# Mutational study of an antibody Fv against a Lacal_2735 family protein

The target was a Lacal_2735 family protein from Allomuricauda, possibly a single domain of it, and the binder was an antibody Fv.

Target sequence: MFNFLRNKPDCPPLCQLDQLYKHTISKLPINEKIAYCERLLESSRFQLSHSCPKKDLGHFKNLVLAAEAELQQLRSIR

Starting design: VH: QVQLVQSGAELKKPGSSVKVSCKASGYTFTGPYINWVKQAPGQGLEWIGRINLNNGKTHYNQDFKDKATLTVDKSTNTAYMELSSLRSEDTAVYYCAREWAIRLDDWGQGTLVTVSS VL: DIQMTQSPSTLSASVGDRVTITCKASENINKYLSWYQQKPGKAPKLLIYGASLLQTGVPSRFSGSGSGTDFTLTISSLQPDDFATYYCGQVRSDPYTFGQGTKVEVK

Structure prediction before any mutation:
Amino acid sequence: MFNFLRNKPDCPPLCQLDQLYKHTISKLPINEKIAYCERLLESSRFQLSHSCPKKDLGHFKNLVLAAEAELQQLRSIR
Amino acid sequence: QVQLVQSGAELKKPGSSVKVSCKASGYTFTGPYINWVKQAPGQGLEWIGRINLNNGKTHYNQDFKDKATLTVDKSTNTAYMELSSLRSEDTAVYYCAREWAIRLDDWGQGTLVTVSS
Amino acid sequence: DIQMTQSPSTLSASVGDRVTITCKASENINKYLSWYQQKPGKAPKLLIYGASLLQTGVPSRFSGSGSGTDFTLTISSLQPDDFATYYCGQVRSDPYTFGQGTKVEVK
Repeated sequence: MFNFLRNKPDCPPLCQLDQLYKHTISKLPINEKIAYCERLLESSRFQLSHSCPKKDLGHFKNLVLAAEAELQQLRSIR
Repeated sequence: QVQLVQSGAELKKPGSSVKVSCKASGYTFTGPYINWVKQAPGQGLEWIGRINLNNGKTHYNQDFKDKATLTVDKSTNTAYMELSSLRSEDTAVYYCAREWAIRLDDWGQGTLVTVSS
Repeated sequence: DIQMTQSPSTLSASVGDRVTITCKASENINKYLSWYQQKPGKAPKLLIYGASLLQTGVPSRFSGSGSGTDFTLTISSLQPDDFATYYCGQVRSDPYTFGQGTKVEVK
């Protein structure tokens, strides 16, 4: 069942996970969005590969998935 | 509790070199980037450069390219900055700072390097 | 290089005052602007990133605004712990550059 007041999100799923992307980066030119997502993905992957605290594992796994999806989308329309 | 721990203060003579270390304490990660920042006595902050702890790739402020050399020891997950041909104007506190997704969000305690004859 | 110019250089204030510090970039940095607090003998501490986003653990009396070249740090009601030097810094492009600092001191 669709919600008429929320037919499309204002921002991709990454916005639910990263405040800088939500409030700032998502509104910038595509090349800047790509550059930021690449840095975010690198940072999130680093965190997961270097003894990430258990309580934070889910968050960083979701960041990796969302940043990968956003990069795929951005690169397809550039 | 995140803390970057730097090596201790150094007293050096002109013409010598110094190597400052930077390692995470209380956390198990220090990256992916470590930035280095100079603060001369009574002065502001000056960016020296950064190094990627995974692959050792460096980015330098051109003003420091012939002064500073950034390296990483992956086996100890430790970043290093070496300052060469020390002069009196190299007297400063030197900070390392973690960069996470373009944020300098954790800073080491600083290392005072004093160059005097 | 992108030059960052802060004003004022020194600001005298009392507990409870609203404090405003400005930072101007020599070219457009979008919102790639951070604010840092530094107390004597201590490392800088990140307060604000992305011009307006609070770093975790920073009190809500700190706020930031601006985009492009003109940015503002505001302390809505100054507390004793807030007497310090404040720096803006841009992270849009290499070399990263900082303002010269604003010392907030007891009136």

The site was largely helical. It ran from Gln19, Leu20 and His23, past Glu32, to a stretch bearing Tyr36, Arg39, Leu40, Glu42, Ser43, Phe46 and Gln47, with Ser51 in the following loop and Phe60 and Leu63 beyond. At the start, VL covered the region from Gln19 to Glu32, CDR-H3 lay around Arg39 and Leu40, and CDR-H1 and CDR-H2 met Glu42 and Phe46.

All structures and binding effects described here were computed, and none was measured. Binder residues are marked VH or VL and numbered sequentially along each chain; unmarked residues belong to the target.

## 1. VH W100Q

VH W100Q was predicted to impair binding severely. In CDR-H3, VH Trp100 had rested against Leu40, Ser43, Phe60 and Leu63, whereas the mutant could not be placed reliably on the target. A smaller, polar glutamine probably could not replace the broad indole ring on this mostly hydrophobic patch. The starting design was retained.

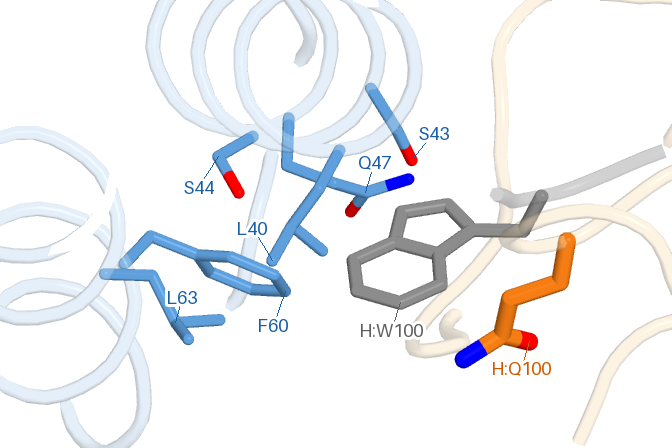
VH W100Q, with the old side chain in gray, the new one in orange, and target residues including Leu40, Phe60 and Leu63 in blue. The close-ups each come from a single predicted structure, whose polar contacts are dashed; the text goes by what most predictions agree on, which may be fewer bonds.

## 2. VH G31S

With VH G31S, the binder was expected to bind far less avidly. VH Gly31, in CDR-H1, had only grazed Phe46, and the serine variant yielded no dependable complex. So slight a contact did not explain the loss, although replacing glycine can alter the conformations open to a loop. The mutation was set aside.

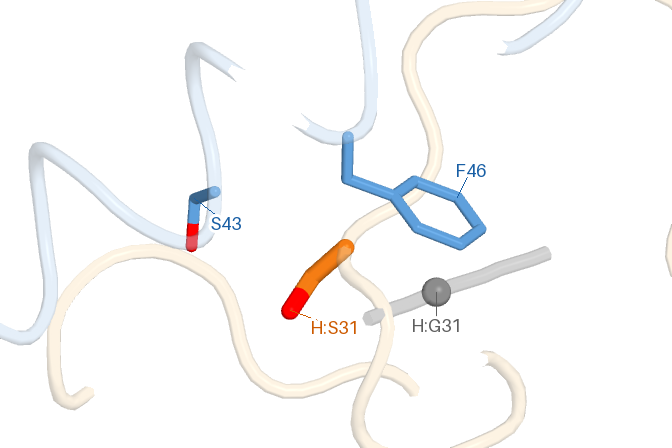
VH G31S beside target residues Ser43 and Phe46.

## 3. VH T28G

For the VH T28G mutant, predicted binding was enhanced. VH Thr28 had lain against Ser51 and hydrogen-bonded to its backbone, while glycine kept only a marginal contact there. Elsewhere, VH Arg103 gained a hydrogen bond to Tyr36. Removing the branched side chain may have let CDR-H1 settle more favorably, outweighing the lost bond. This became the best design so far.

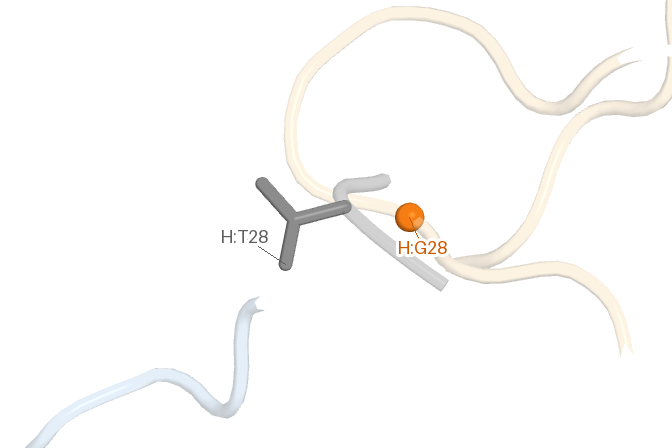
VH T28G, with the old binder laid onto the new pose and no target residue near enough to be drawn.

## 4. VH A101P

Modelling of VH A101P indicated essentially unaltered binding. VH Ala101 had touched Leu40 and made a backbone hydrogen bond to Ser43. Proline, which has no amide hydrogen, lacked that bond but spread against Tyr36, Arg39, Leu40 and Ser43. VH Tyr27 also reached Pro53, while VH Trp100 lost Gln47 and Leu63, and VH Arg103 lost its bond to Tyr36. Gains and losses apparently balanced, and alanine was kept.

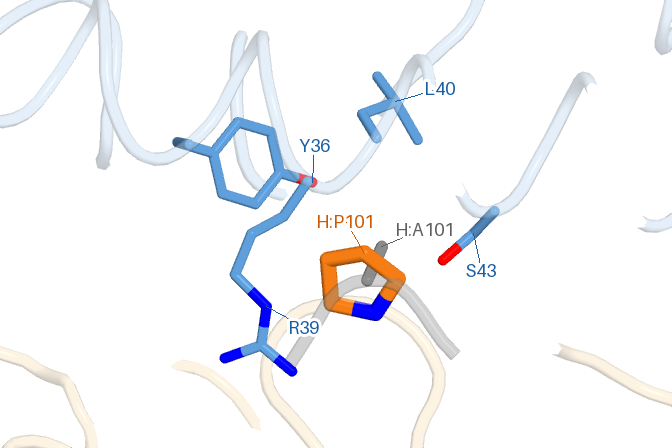
VH A101P among target residues Tyr36, Arg39, Leu40 and Ser43.

## 5. VH L53I + VH A101G

The binder with VH L53I + VH A101G was predicted to be much weaker than the best design so far. In CDR-H2, isoleucine met Phe46 as leucine had. VH Gly101 preserved the backbone bond to Ser43 but no longer touched Leu40. New hydrogen bonds from VL Val91 and VL Tyr96 to Arg39 came with the loss of contact between VH Trp100 and Leu63.

Since alanine and proline both covered Leu40, some nonpolar bulk at VH 101 may matter, but the isoleucine could also have contributed. Neither mutation was kept.

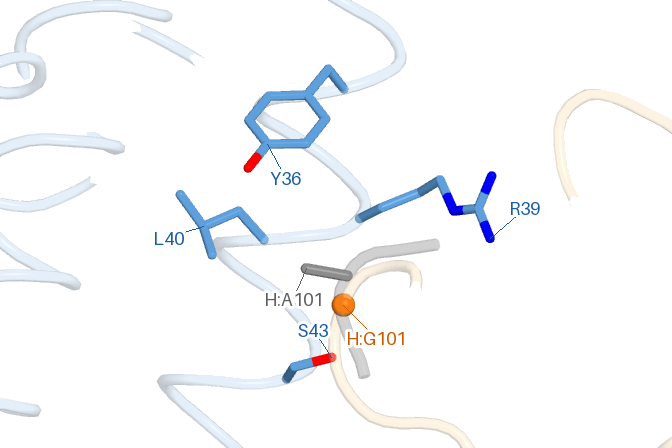
VH A101G with target residues Tyr36, Arg39, Leu40 and Ser43.

## 6. VH F29L + VH W100S

VH F29L + VH W100S sharply reduced predicted binding. VH Phe29 had leaned on Gln47, and VH Trp100 had covered its hydrophobic patch while hydrogen-bonding to Gln47 and the Ser43 backbone. No trustworthy arrangement emerged for the mutant. In light of step 1, losing the tryptophan was a plausible cause, though the leucine's share remained unknown. The pair was discarded.

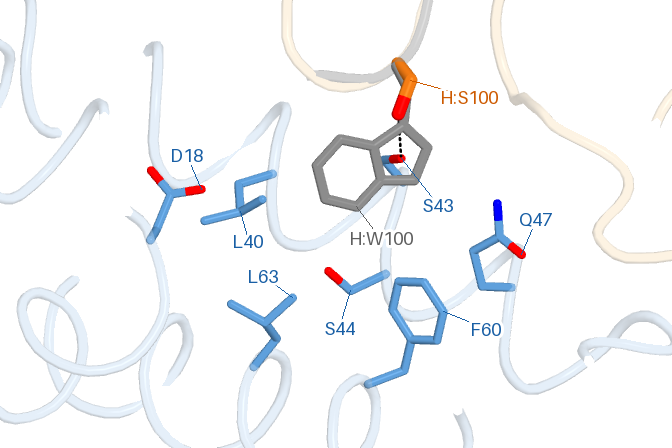
VH W100S facing target residues including Leu40, Ser43, Gln47, Phe60 and Leu63.

## 7. VH G31W

With VH G31W, the binder was expected to hold the target much less well. The glycine had sat at the margin of Phe46, and with tryptophan the binding geometry was uncertain. The large ring may have crowded the space between CDR-H1 and the target helix. The mutation was not adopted.

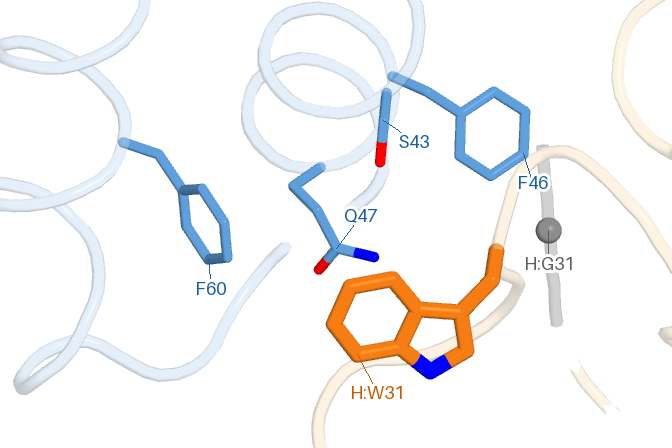
VH G31W near target residues Ser43, Phe46, Gln47 and Phe60.

## 8. VH F29I + VH P32A

In the VH F29I + VH P32A mutant, predicted binding was greatly diminished. VH Phe29 had contacted Gln47, and VH Pro32 had fitted against Glu42, Ser43 and Phe46; no reliable complex was obtained after their replacement. Removing both an aromatic ring and a rigid proline may have disturbed the shape of CDR-H1, but the two effects could not be separated. Both original residues stayed.

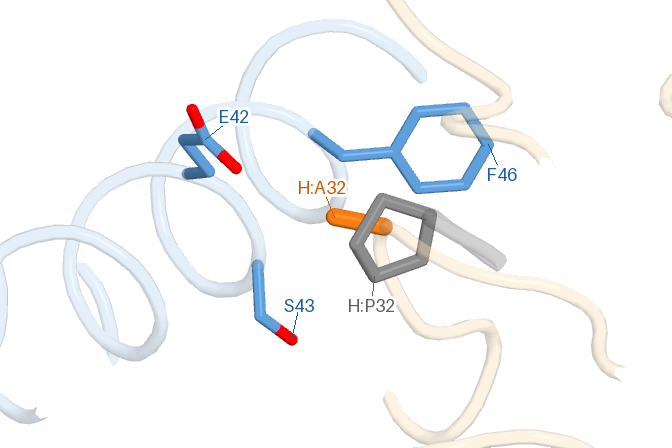
VH P32A alongside target residues Glu42, Ser43 and Phe46.

## 9. VH E99S + VL Y32L

Modelling of VH E99S + VL Y32L indicated improved binding. VH Glu99 had formed a salt bridge with Arg39, which serine merely brushed. However, VH Arg50 and VH Ala101 now packed against Arg39, and the alanine added a backbone hydrogen bond to it. In CDR-L1, VL Tyr32 had contacted Ile25 and Leu28 and hydrogen-bonded to Glu32, whereas leucine lay against Leu20, Thr24 and Ile25.

Contacts with Gln47 and a salt bridge from VH Arg103 to Asp18 were also lost. Closer packing may have outweighed these losses, although neither mutation could be credited alone. Both entered the best design so far.

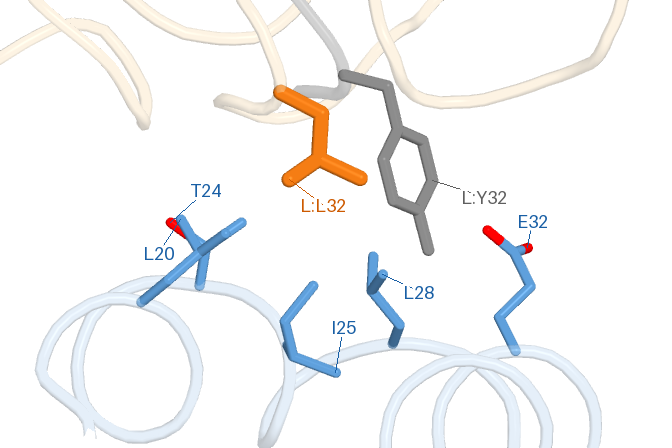
VL Y32L with target residues Leu20, Thr24, Ile25, Leu28 and Glu32.

## 10. VL L32I + VL R92S

The binder with VL L32I + VL R92S was computed to be far weaker than the best design so far. It shifted on the target: VL Ile32 met Leu65 instead of Leu20, Thr24 and Ile25, and VL Ser92 made a backbone hydrogen bond to Lys61 in place of the arginine's salt bridge with Glu32. VH Pro32 and VH Tyr33 also lost contacts. The missing charge, the β-branched isoleucine, or both may have unseated the light chain. The pair was dropped.

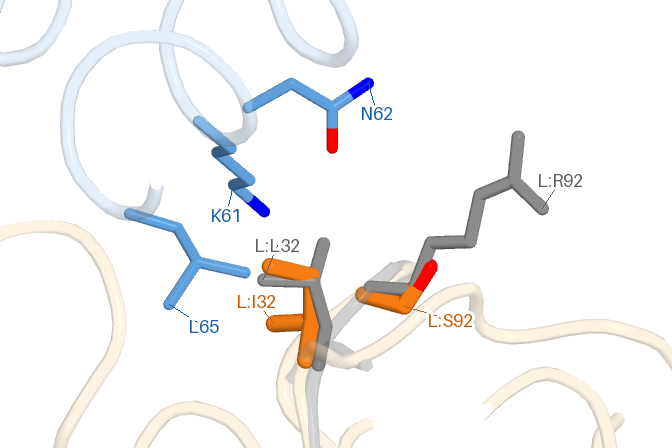
VL L32I + VL R92S near target residues Lys61, Asn62 and Leu65, with the old binder laid onto the new pose.

## 11. VH I102F

VH I102F brought a large predicted loss of binding. VH Ile102 had bridged Leu20, Tyr36 and Arg39, but phenylalanine no longer reached Leu20. VH Arg50 and VH Ala101 stopped packing against Arg39, and the alanine lost its bond to Ser43. The flat, larger ring seemingly fitted this space poorly and displaced its neighbors. Isoleucine was retained.

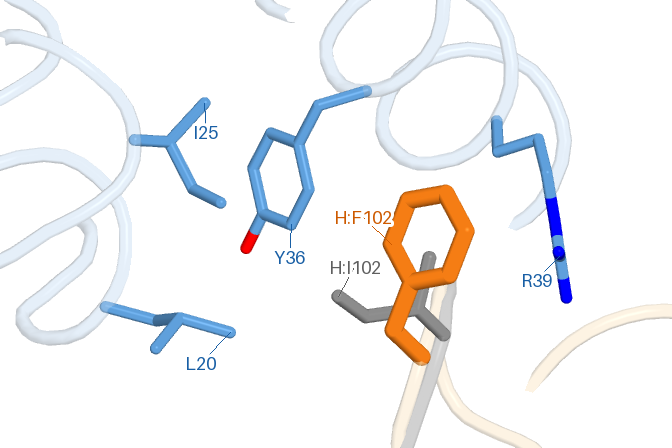
VH I102F among target residues Leu20, Ile25, Tyr36 and Arg39.

## 12. VH N54A + VL L32K

With VH N54A + VL L32K, the binder was expected to bind far less avidly, and its position on the target was left in doubt. VH Asn54 had only skirted Glu42 and Phe46, whereas VL Leu32 had been seated on Leu20, Thr24 and Ile25. A charge on that largely nonpolar surface seemed the likelier problem, though the alanine could not be excluded. Neither was carried forward.

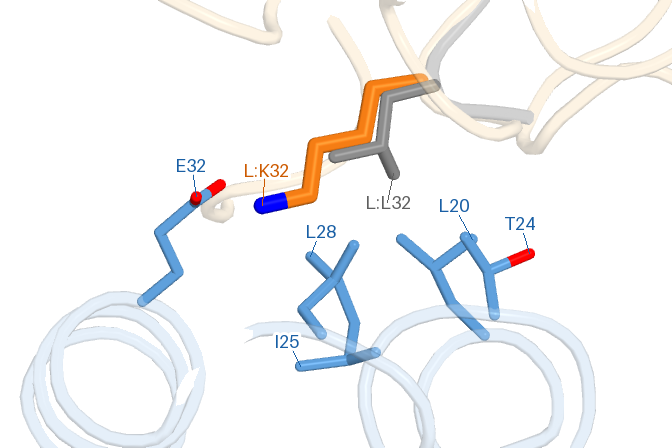
VL L32K with target residues including Leu20, Thr24 and Ile25, the variant being laid onto the earlier design's pose.

## 13. VH T30Y

In the VH T30Y mutant, predicted binding was preserved. Threonine had made a glancing contact with Gln47, and tyrosine made a similarly faint one with Phe46. The ring apparently found little surface to cover, and threonine was kept.

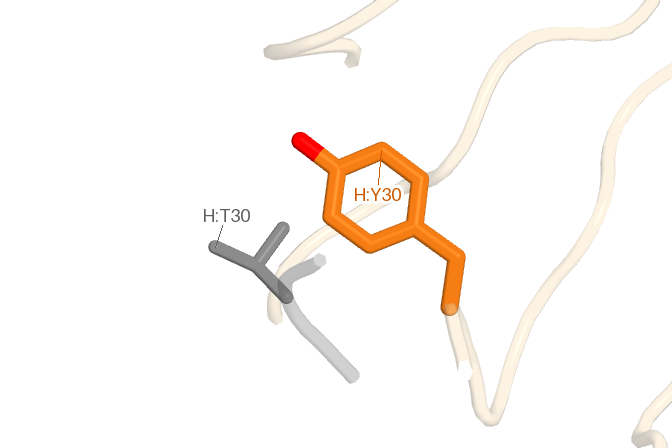
VH T30Y, with the old binder laid onto the new pose and no target residue within drawing distance.

## 14. VH G31S

Modelling of VH G31S in this background indicated improved binding. Like glycine, serine only grazed Ser43 and Phe46, but its neighbors changed. VH Gly28 gained a backbone hydrogen bond to Ser51, and VH Thr30 settled against Phe46 and Gln47, while VH Tyr33 lost its bond to Glu42. Serine may therefore have acted through the shape of CDR-H1.

The same mutation had been strongly unfavorable in step 2, before VH T28G, VH E99S and VL Y32L were present, so its effect appeared to depend on context. It joined the best design so far.

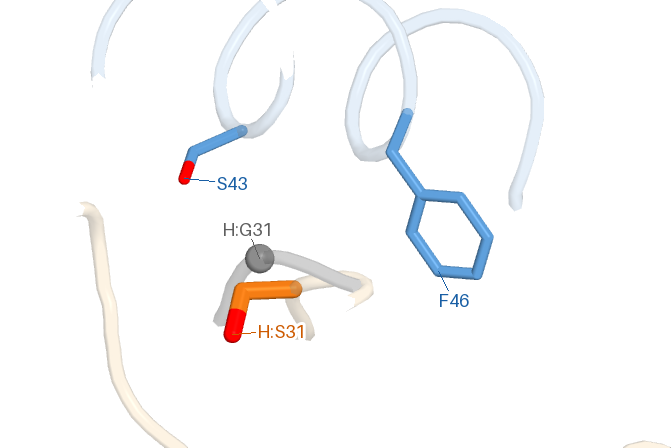
VH G31S next to target residues Ser43 and Phe46.

## 15. VH G28T + VH P32A

The binder with VH G28T + VH P32A was predicted to be weaker than the best design so far. The VH Gly28 backbone had hydrogen-bonded to Gln47 and Ser51, whereas threonine only brushed Ser51 and Pro53. VH Ala32 kept Glu42 and Phe46 but lost Ser43. VH Asn52 and VH Asn54 gave up their bonds to Glu42, although VH Tyr33 regained one.

The result agreed with step 3 in suggesting that glycine suited VH 28, without isolating it from the loss of proline. Both mutations were rejected.

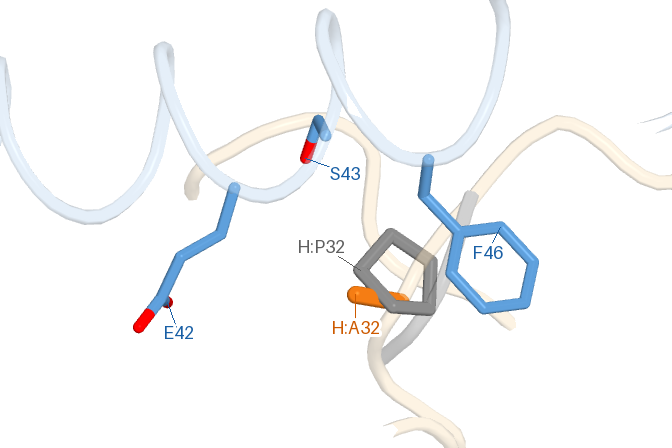
VH P32A beside target residues Glu42, Ser43 and Phe46.

## 16. VH Y27H + VH F29M

VH Y27H + VH F29M left predicted binding about the same. Histidine kept the tyrosine's contact with Ser51 but not that with Pro53, and methionine lay against Phe60 as phenylalanine by then did. VH Ser31 gained a hydrogen bond to Ser43, while VH Asn54 lost one to Glu42. A flexible nonpolar side chain could apparently stand in at VH 29 here. The pair was not adopted.

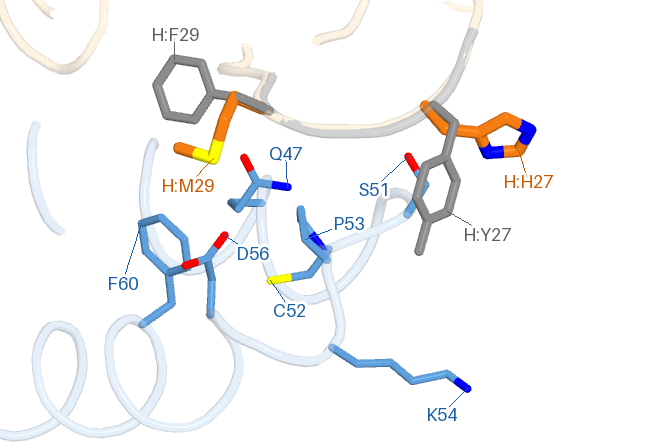
VH Y27H + VH F29M with target residues including Gln47, Ser51, Pro53 and Phe60.

## The final design and the preferences of the target

The best design overall came from step 14 and carried VH T28G + VH G31S + VH E99S + VL Y32L. Its interface was modelled with confidence, and its predicted binding was far better than that of the starting design.

Final design: VH: QVQLVQSGAELKKPGSSVKVSCKASGYGFTSPYINWVKQAPGQGLEWIGRINLNNGKTHYNQDFKDKATLTVDKSTNTAYMELSSLRSEDTAVYYCARSWAIRLDDWGQGTLVTVSS VL: DIQMTQSPSTLSASVGDRVTITCKASENINKLLSWYQQKPGKAPKLLIYGASLLQTGVPSRFSGSGSGTDFTLTISSLQPDDFATYYCGQVRSDPYTFGQGTKVEVK

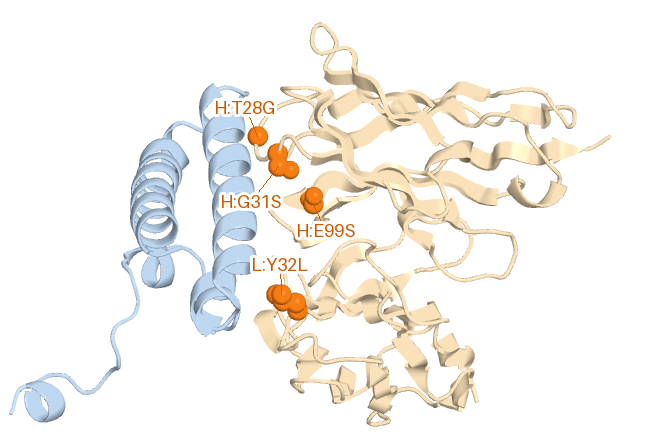
The final complex, with the target in pale blue, the binder in pale orange, and side chains that differ from the start as orange spheres.

The predictions favored a hydrophobic core in CDR-H3: tryptophan at VH 100 over Leu40 and Phe60, a compact nonpolar residue at VH 101, and isoleucine at VH 102 between Leu20, Tyr36 and Arg39. In CDR-H1 they favored glycine at VH 28, with its backbone bonded to Gln47 and Ser51, and serine at VH 31 once the other mutations were present. Less firmly, because they were changed only in pairs, they supported VH Pro32 against Phe46, VH Ser99 beside Arg39, VL Leu32 on Leu20 and Ile25, and VL Arg92 opposite Glu32.

The predictions argued against smaller polar residues at VH 100 and aromatic bulk at VH 31 or VH 102, and more tentatively against glycine at VH 101 and lysine or isoleucine at VL 32. Overall, they favored close packing and well-placed loop backbones, even at the cost of a salt bridge to Arg39.